Biochemist: The target is bacterial ribosome-binding factor A: MSRDFSRTVRVADQIQRELALLIQNEIMDPRVGMVTLTGVEVTRDYAYAKVFYTTLGGDENIQLVEEGLKHAAGFLRSQLAGKIRLRVVPQLQFVYDESVERGMKLSRLIDEAVGKA

The starting nanobody, numbered sequentially along its chain, is: QVQLVESGGGSVQAGGSLRLSCAASGNIDSIYLFGWFRQGPGKEREGVASILTKKGSTYYTDSVKGRFTISQDNAKNTIYLQMNSLKPEDTAMYFCAGAGFYAKRVFNEDIYDYWGRGTQVTVSS

Modelled complex:
């Protein structure tokens, strides 16, 4: 396993842990407080971090959550700078994790195809 | 896309009163928190008062509690800071700020996306 790949994964894991704590401890906005982080992907130059999330309310609240996270992203990045040992902290891009939603849709399609009804 | 314009600053004798106004325009419905901050000569900018736009809850630093009142007029899209019993220590540039979410520590400047240019308040002894 290459040193660069392993470091990028460790940095992504650290970012996920620190962001989860920051969201829990520093954010009181109900739109954002229902967010669960499901993963982080960091570019090799550490310029950008994709932060995947899901919500307890499913997709009916996604627009409100997206708006809240968009406004909070700069704050979270600035707070993250004090928590990780990178000279340049990645810009945060929050991305809704559709994998749970896709799994449920596939399960329903399989049930319909098998004629469960 | 939110613009904030402060007004109402000026010079006043100690013990006097001033009312600052912050006129908000643009996508105002996206603002969840307004705050007033101030920066005195040679000092770092500090929080003064804040208000949650949806619930109306207010917060004050200890140094102004009981003397200053933050309020909002949603019909005019304006946030006010009523300053009573002014002291020379209140001399500062006062800034209106807005945030599109609200955080636990409402006086942390990093939560605010939008800032006015400021209005000067000078209190003579």
């Amino acid at each position: 396993m290459s040193r660069d790949f392993s470091r990028t994964v460790r940095v992504a894991d650290q970012i996920q842990r620190e962001l989860a704590l920051l969201i829990q401890n520093e954010i009181m906005d109900p739109r954002v407080g229902m967010v669960t982080l499901t993963g982080v992907e960091v570019t090799r130059d550490y310029a950008y971090a994709k932060v995947f999330y899901t919500t307890l309310g499913g997709d009916e609240n996604i627009q409100l959550v997206e708006e809240g996270l968009k406004h909070a992203a700069g704050f979270l990045r600035s707070q993250l700078a004090g928590k990780i040992r990178l000279r340049v902290v990645p810009q945060l891009q929050f991305v809704y994790d559709e994998s749970v939603e896709r799994g449920m849709k596939l399960s329903r399609l399989i049930d319909e195809a098998v004629g469960k009804a | 896309q939110v613009q904030l314009v402060e007004s109402g600053g000026g010079s006043v004798q100690a013990g006097g009163s001033l009312r600052l106004s912050c006129a908000a325009s643009g996508n105002i419905d996206s603002i969840y928190l307004f705050g007033w901050f101030r920066q005195g000569p040679g000092k770092e900018r500090e929080g003064v008062a804040s208000i949650l736009t949806k619930k109306g809850s207010t917060y004050y630093t200890d140094s102004v509690k009981g003397r200053f009142t933050i309020s909002q007029d949603n019909a005019k899209n304006t946030i006010y800071l009523q300053m009573n019993s002014l002291k020379p220590e209140d001399t500062a540039m006062y800034f209106c700020a807005g945030a599109g979410f609200y955080a636990k520590r409402v006086f942390n400047e990093d939560i605010y996306d939008y800032w006015g240019r400021g209005t000067q308040v000078t209190v003579s002894s």

Structural biologist: Every structure and binding effect we discuss is computed, and none is measured.

Biochemist: What's the binding verdict on Ser30Leu, in the nanobody's CDR1?

Structural biologist: Unfavorable: weaker predicted binding. Ser30 only grazes the target's Glu67 and His71. With leucine, the complex can't be modelled reliably, so there are no new contacts to compare. A bulky hydrophobic group may be a poor match for this polar edge. Serine stays.

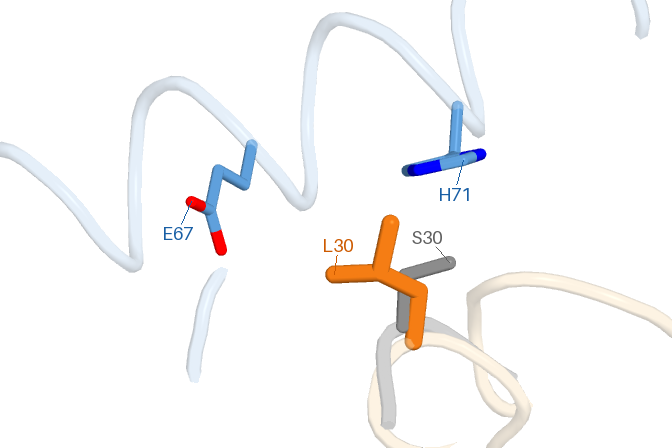
Ser30Leu near target Glu67 and His71, with the old side chain gray, the new one orange and target residues blue. Each close-up shows one of several predicted models, with close polar atoms joined by dashes; some don't hold up in repeat predictions, and the text doesn't count them.

Biochemist: What's the verdict on Phe101Trp, in CDR3?

Structural biologist: Unfavorable, with weaker binding expected. Phe101 nestles among the target's Ile27, Asp29, His71, Ala72 and Phe75, where a loop meets a helix. The tryptophan variant has no dependable placement. My inference is that its larger double ring fits that space less well.

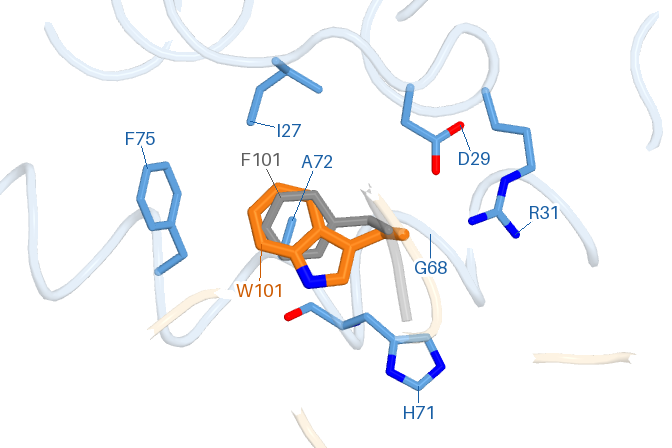
Phe101Trp among target Ile27, Asp29, His71, Ala72 and Phe75.

Biochemist: Does the Tyr102Ile variant lose affinity for the target?

Structural biologist: No, it's predicted to gain a great deal, and it becomes the parent sequence. In CDR3, Tyr102 lies against the target's Met28 and Asp29, hydrogen bonding backbone to backbone. Isoleucine keeps all that and adds a backbone hydrogen bond to Asp29. The binder's Lys104 also gains contact with target Ile27, while its Phe101 loses touch with Asp29. A compact, beta-branched residue favors an extended backbone, which may help it pair with this target loop.

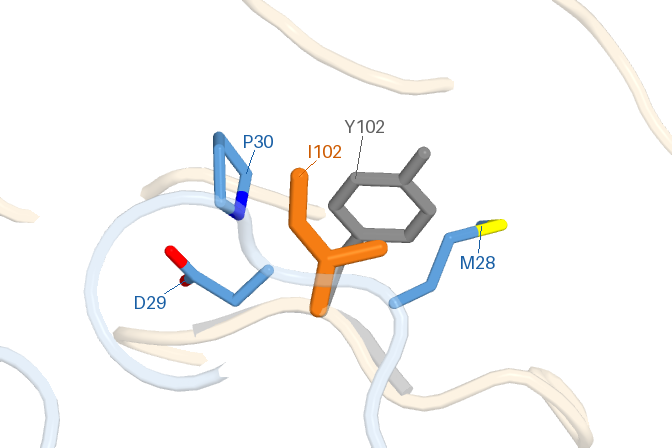
Tyr102Ile beside target Met28, Asp29 and Pro30.

Biochemist: What's the binding verdict on Phe101Tyr?

Structural biologist: Unfavorable: much weaker predicted binding. The parent's phenylalanine sits against the target's Ile27, His71, Ala72 and Phe75, whereas the variant can't be positioned with any certainty. Tyrosine adds only a hydroxyl, but burying one without a partner is costly, which could matter in a snug, largely nonpolar site.

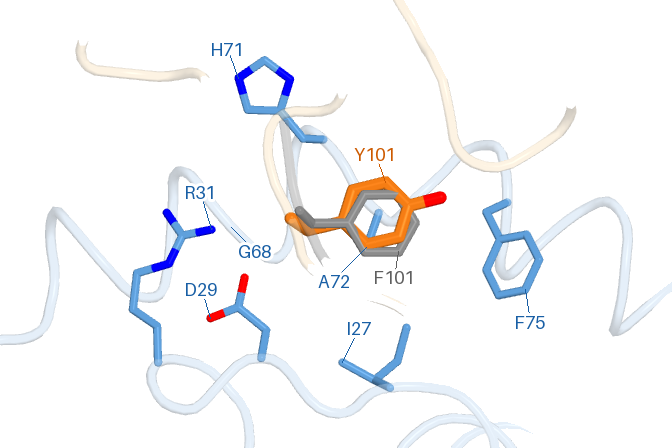
Phe101Tyr among target Ile27, His71, Ala72 and Phe75.

Biochemist: What's the verdict on Tyr32Arg together with Asp110Gly?

Structural biologist: Favorable: computed binding improves, and both enter the parent sequence. In CDR1, Tyr32 rests against the target's Arg31, and arginine keeps that contact despite bringing like charges together. In CDR3, Asp110 leans on target Phe75 and hydrogen bonds to Ser78, while glycine merely brushes Phe75. Those contacts don't explain the gain, and neither substitution can be credited alone.

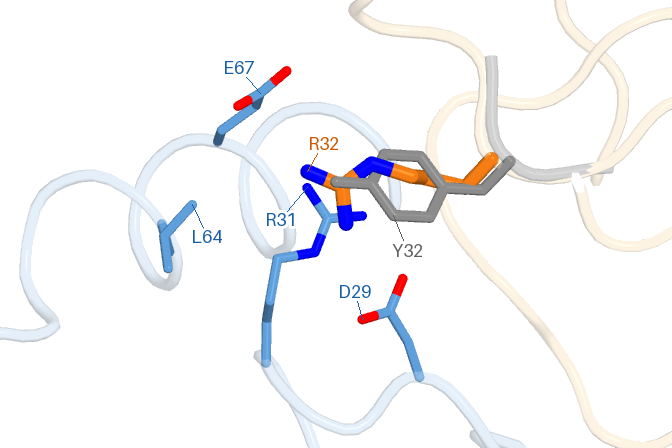
Tyr32Arg near target Asp29, Arg31, Leu64 and Glu67.

Biochemist: Does the Asp113Glu variant lose affinity?

Structural biologist: No, it gains predicted affinity, so the substitution is carried forward. Asp113, in CDR3, scarcely reaches the target's His71. Glutamate lies against that histidine and hydrogen bonds to it. The charge is the same, so the extra methylene probably supplies the reach that the carboxylate needs.

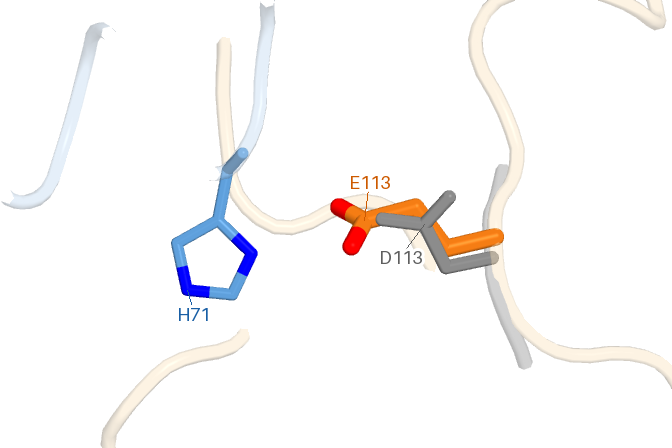
Asp113Glu beside target His71.

Biochemist: What's the binding verdict on a step combining Ile102Tyr, Gly110Ala and Glu113Asp?

Structural biologist: Unfavorable: far weaker modelled binding, so none is kept. Tyrosine retains the backbone pairing with target Met28 and Asp29 and reaches Pro30, but gives up the additional hydrogen bond to Asp29. Aspartate loses the hydrogen bond to target His71, and the binder's Arg32 no longer rests on Arg31. Alanine does make fuller contact with target Phe75. Undoing two individually helpful substitutions is the likely cause, and alanine's own effect can't be separated out.

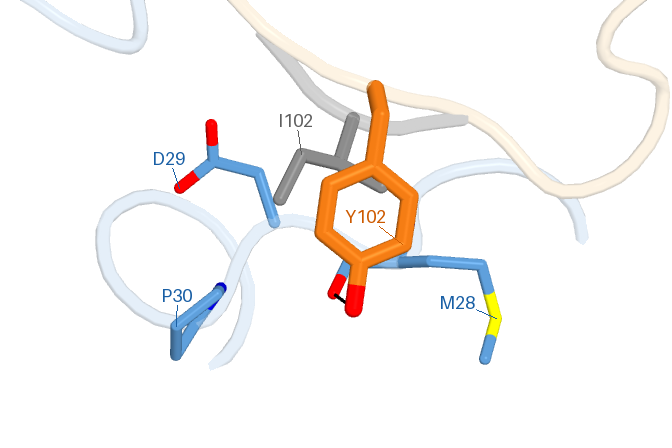
Ile102Tyr beside target Met28, Asp29 and Pro30.

Biochemist: What's the verdict on Ser30Ala?

Structural biologist: Neutral. Predicted binding is about the same, and the parent sequence keeps serine. Both residues only skim the target's Glu67 and His71. The hydroxyl seems dispensable, and given the leucine result, small size may matter more here than polarity.

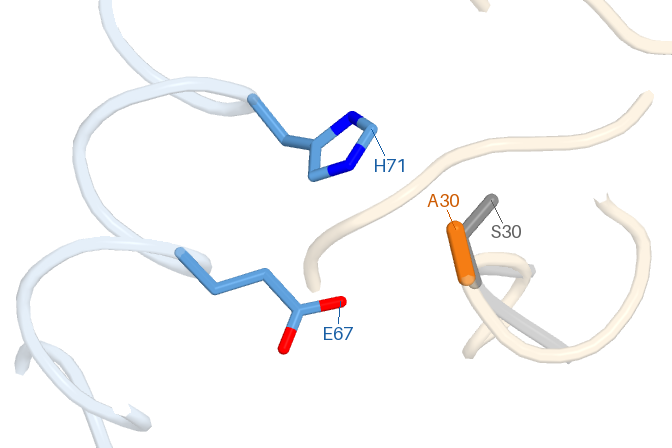
Ser30Ala near target Glu67 and His71.

Biochemist: Does the variant with Phe101Tyr and Glu113His lose affinity?

Structural biologist: Yes, a large loss is predicted, and both are dropped. Tyrosine meets the same target residues as phenylalanine: Ile27, His71, Ala72 and Phe75. Histidine stays against target His71, as glutamate does, but hydrogen bonds to its backbone. Such similar contacts hardly explain the loss. Phe101Tyr is the stronger suspect because it does badly alone, although removing the negative charge at 113 may contribute.

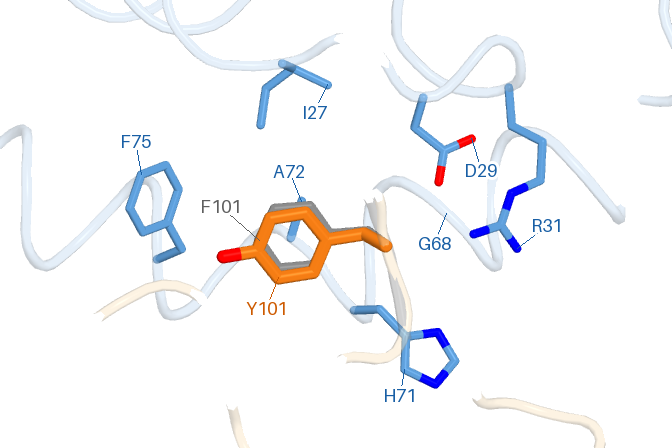
Phe101Tyr with target Ile27, His71, Ala72 and Phe75 around it.

Biochemist: What's the binding verdict on Lys54Arg, Gly110Ala and Ile111Val together?

Structural biologist: Favorable: stronger predicted binding, and all three join the parent sequence. Position 54, in CDR2, makes no lasting target contact with either side chain. In CDR3, alanine settles against the target's Phe75, which glycine only brushes, and valine preserves isoleucine's contact with that same residue. A methyl group against an aromatic ring is a plausible benefit, but this step doesn't isolate it.

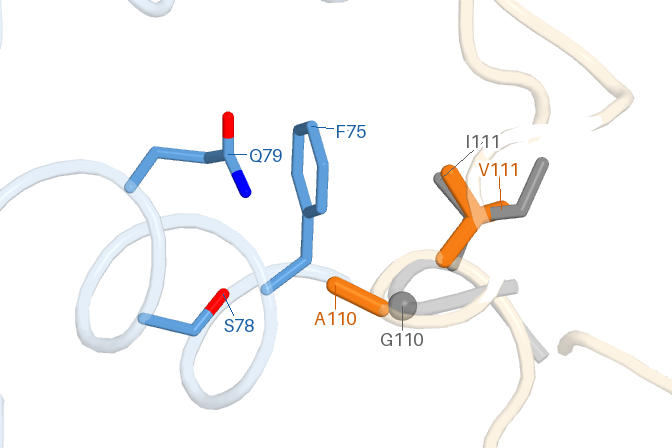
Gly110Ala and Ile111Val near target Phe75, Ser78 and Gln79.

Biochemist: What's the verdict on Arg32Lys?

Structural biologist: Neutral. Computed binding is essentially unchanged, so arginine stays. Lysine still puts a positive charge near the target's Arg31 but lacks arginine's close packing with it. That packing apparently counts for little.

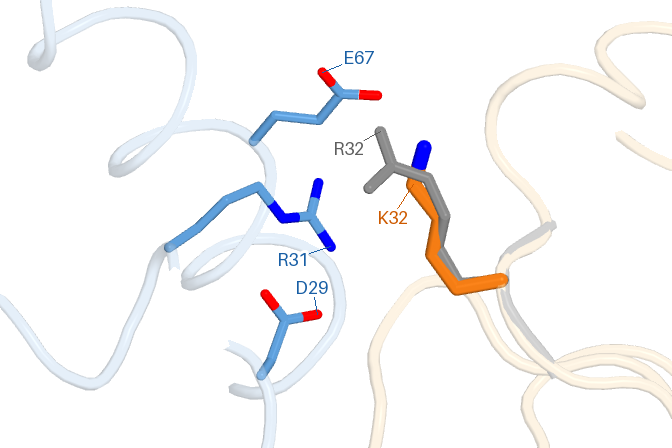
Arg32Lys near target Asp29, Arg31 and Glu67.

Biochemist: Does the variant with Phe101Met, Ile102His and Glu113His lose affinity?

Structural biologist: Yes, predicted affinity falls sharply, and the parent sequence stands. Methionine touches all of phenylalanine's target neighbors, plus Asp29. His102 preserves isoleucine's hydrogen bonds and contacts with target Met28 and Asp29. His113, though, loses glutamate's hydrogen bond and hardly meets target His71. That may contribute, as may trading a rigid ring for a flexible chain at 101 or losing beta-branching at 102. Touching the same neighbors needn't mean fitting them equally well.

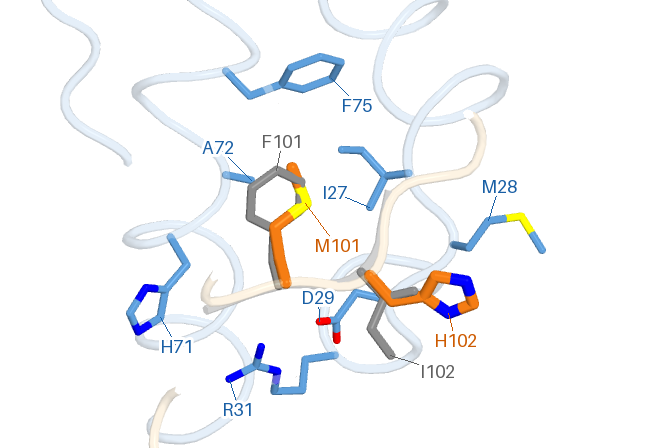
Phe101Met and Ile102His among target Ile27, Met28, Asp29, His71 and Phe75.

Biochemist: What's the binding verdict on Arg32Gln, Phe101Asp and Ala103Met?

Structural biologist: Unfavorable: much weaker binding is expected, and none carries forward. In the parent, Arg32 lies against target Arg31, Phe101 sits between loop and helix, and Ala103 lightly touches target Glu26, Ile27 and Met28. The variant yields no trustworthy arrangement, so its contacts are unknown. A carboxylate in phenylalanine's largely nonpolar site is probably costly, but the other substitutions could also hurt.

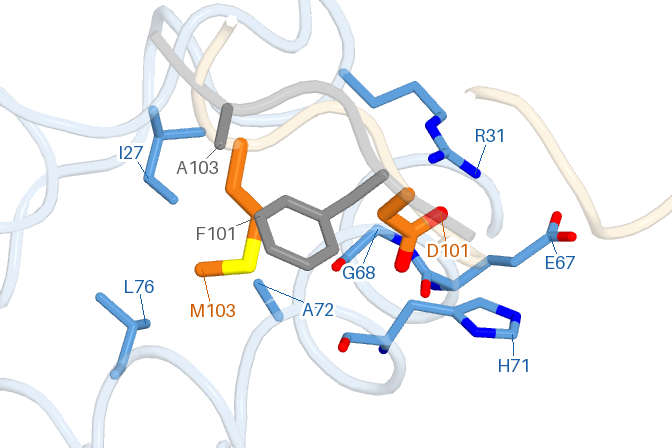
Phe101Asp and Ala103Met, laid onto the parent's pose, near target Ile27, Arg31, His71 and Ala72.

Biochemist: What's the verdict on Gly100Asp with Tyr114Gly, both in CDR3?

Structural biologist: Unfavorable, with far weaker predicted binding, so neither stays. Gly100 hydrogen bonds through its backbone to the target's Arg31. Aspartate keeps that bond and adds packing and a hydrogen bond with His71. Position 114 loses its faint contact with that histidine, while the binder's Ala103 gains one with target Phe75. The contacts don't account for the loss. The loop may need glycine's conformational freedom at 100, or support from Tyr114.

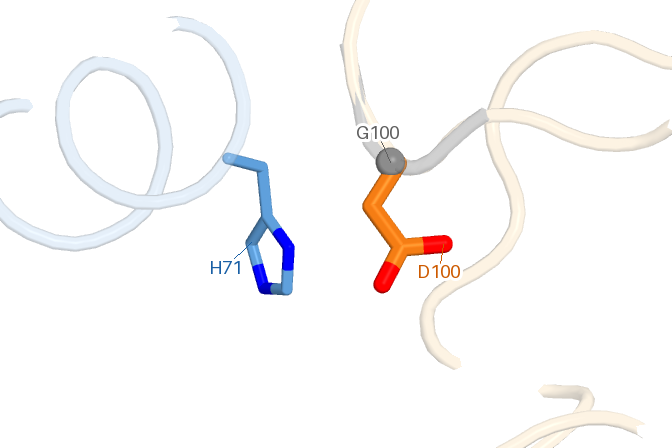
Gly100Asp beside target His71.

Biochemist: Does the variant with Arg32Tyr and Gly100Glu lose affinity?

Structural biologist: Yes, the computed loss is large, and the parent sequence is retained. Tyrosine rests against target Arg31 without arginine's like charge. Glu100 keeps the backbone bond to Arg31 and also presses against target His71, hydrogen bonding to it. Meanwhile the binder's Glu113 loses both its hydrogen bond and its packing there. The glutamates may compete for the histidine, though neither substitution is isolated here.

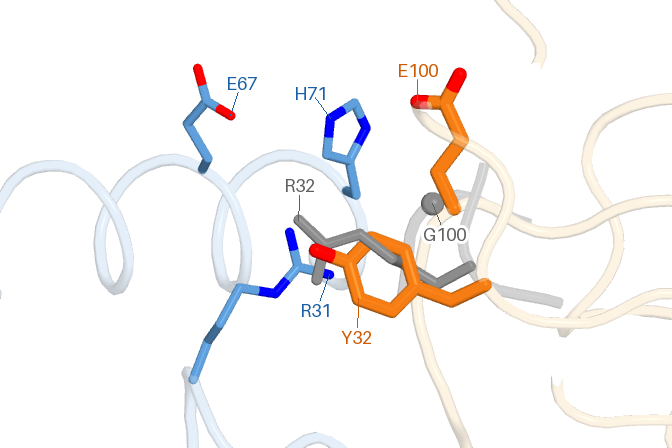
Gly100Glu and Arg32Tyr near target Arg31, Glu67 and His71.

Biochemist: What's the binding verdict on Gly100Phe, Phe101Tyr and Arg105Tyr?

Structural biologist: Unfavorable: far weaker predicted binding, and all are discarded. No reliable model of the complex emerges, so I can only reason from the parent. This step puts a ring where glycine's backbone meets target Arg31, repeats the poorly tolerated tyrosine at 101, and removes the charge that CDR3's Arg105 uses in a salt bridge with target Glu26. Any of these could contribute.

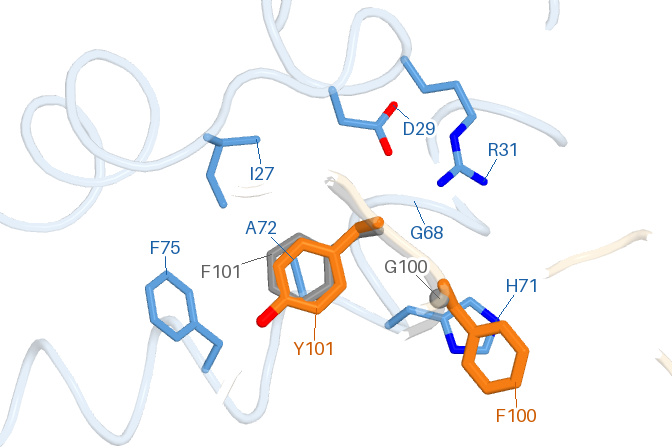
Phe101Tyr and Gly100Phe among target Ile27, Arg31, His71 and Phe75.

Biochemist: What's the verdict on Gly100Thr alone?

Structural biologist: Unfavorable, with much weaker modelled binding, so glycine remains. Threonine keeps the backbone bond to target Arg31 and gains packing and a hydrogen bond with His71, while the binder's Glu113 loses both. The binder's Lys104 also picks up target Asn25. Here position 100 is isolated as the cause. Displacing Glu113 may be part of it, but the Asp100 variant fares badly without that. The broader inference is that this spot needs glycine's small size or flexibility.

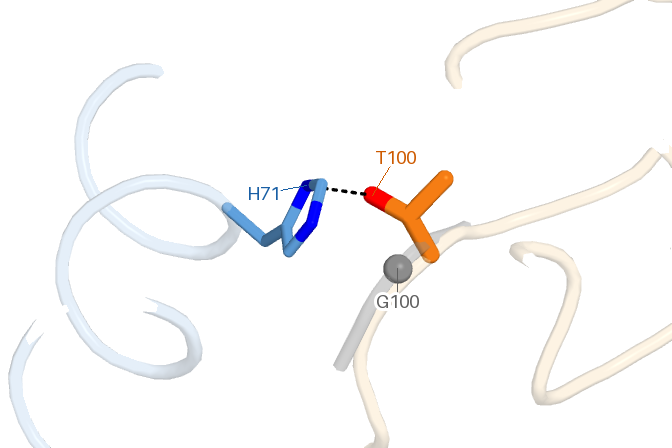
Gly100Thr beside target His71.

Biochemist: Does the Ala110Asp variant lose affinity for the target?

Structural biologist: No, predicted affinity is roughly preserved, and the parent sequence keeps alanine. Aspartate maintains the contact with target Phe75, adds one with Ser78, and hydrogen bonds to Ser78 and Gln79. Those bonds may only repay the cost of stripping water from a carboxylate.

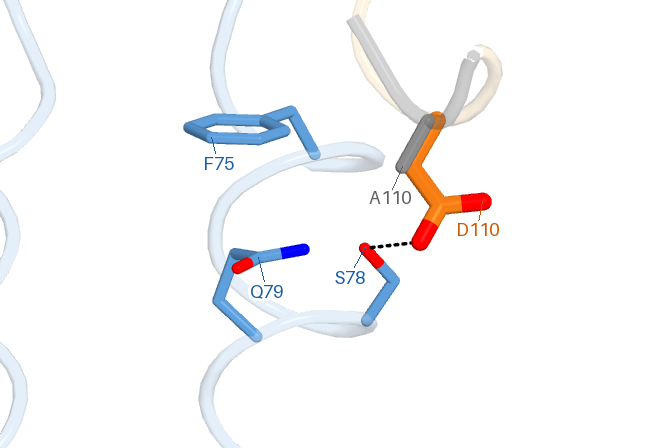
Ala110Asp near target Phe75, Ser78 and Gln79.

Biochemist: Which design comes out best overall?

Structural biologist: The one carrying Tyr32Arg, Lys54Arg, Tyr102Ile, Asp110Ala, Ile111Val and Asp113Glu. It's predicted to bind far better than the starting nanobody, and its interface is modelled with confidence. Its sequence is: QVQLVESGGGSVQAGGSLRLSCAASGNIDSIRLFGWFRQGPGKEREGVASILTRKGSTYYTDSVKGRFTISQDNAKNTIYLQMNSLKPEDTAMYFCAGAGFIAKRVFNEAVYEYWGRGTQVTVSS

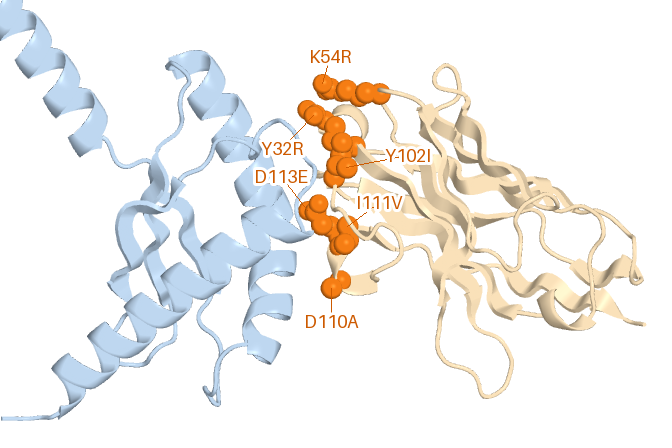
The whole final complex, with the target pale blue, the binder pale orange and side chains that differ from the start as orange spheres.

Biochemist: So what does this target want from a binder?

Structural biologist: The predictions favor a CDR3 that spans the target's Ile27 to Arg31 loop and the helical surface bearing His71 and Phe75. The binder's Phe101 sits between them, next to Gly100, whose backbone bonds to target Arg31. Isoleucine serves better than tyrosine at 102, pairing with the backbone of target Met28 and Asp29, and glutamate reaches target His71 from 113 better than aspartate does.

The binder's Ala110 and Val111 cover target Phe75, although aspartate does about as well at 110. Its Lys104 backbone and Arg105 charge hold target Glu26, though neither position is tested alone. At the edge, serine or alanine suits position 30, and arginine or lysine suits 32.

The predictions argue against leucine at 30, against adding a side chain at 100, and against replacing Phe101, even with another aromatic residue. They also give no automatic reward for extra hydrogen bonds, especially ones that take a partner from an existing contact.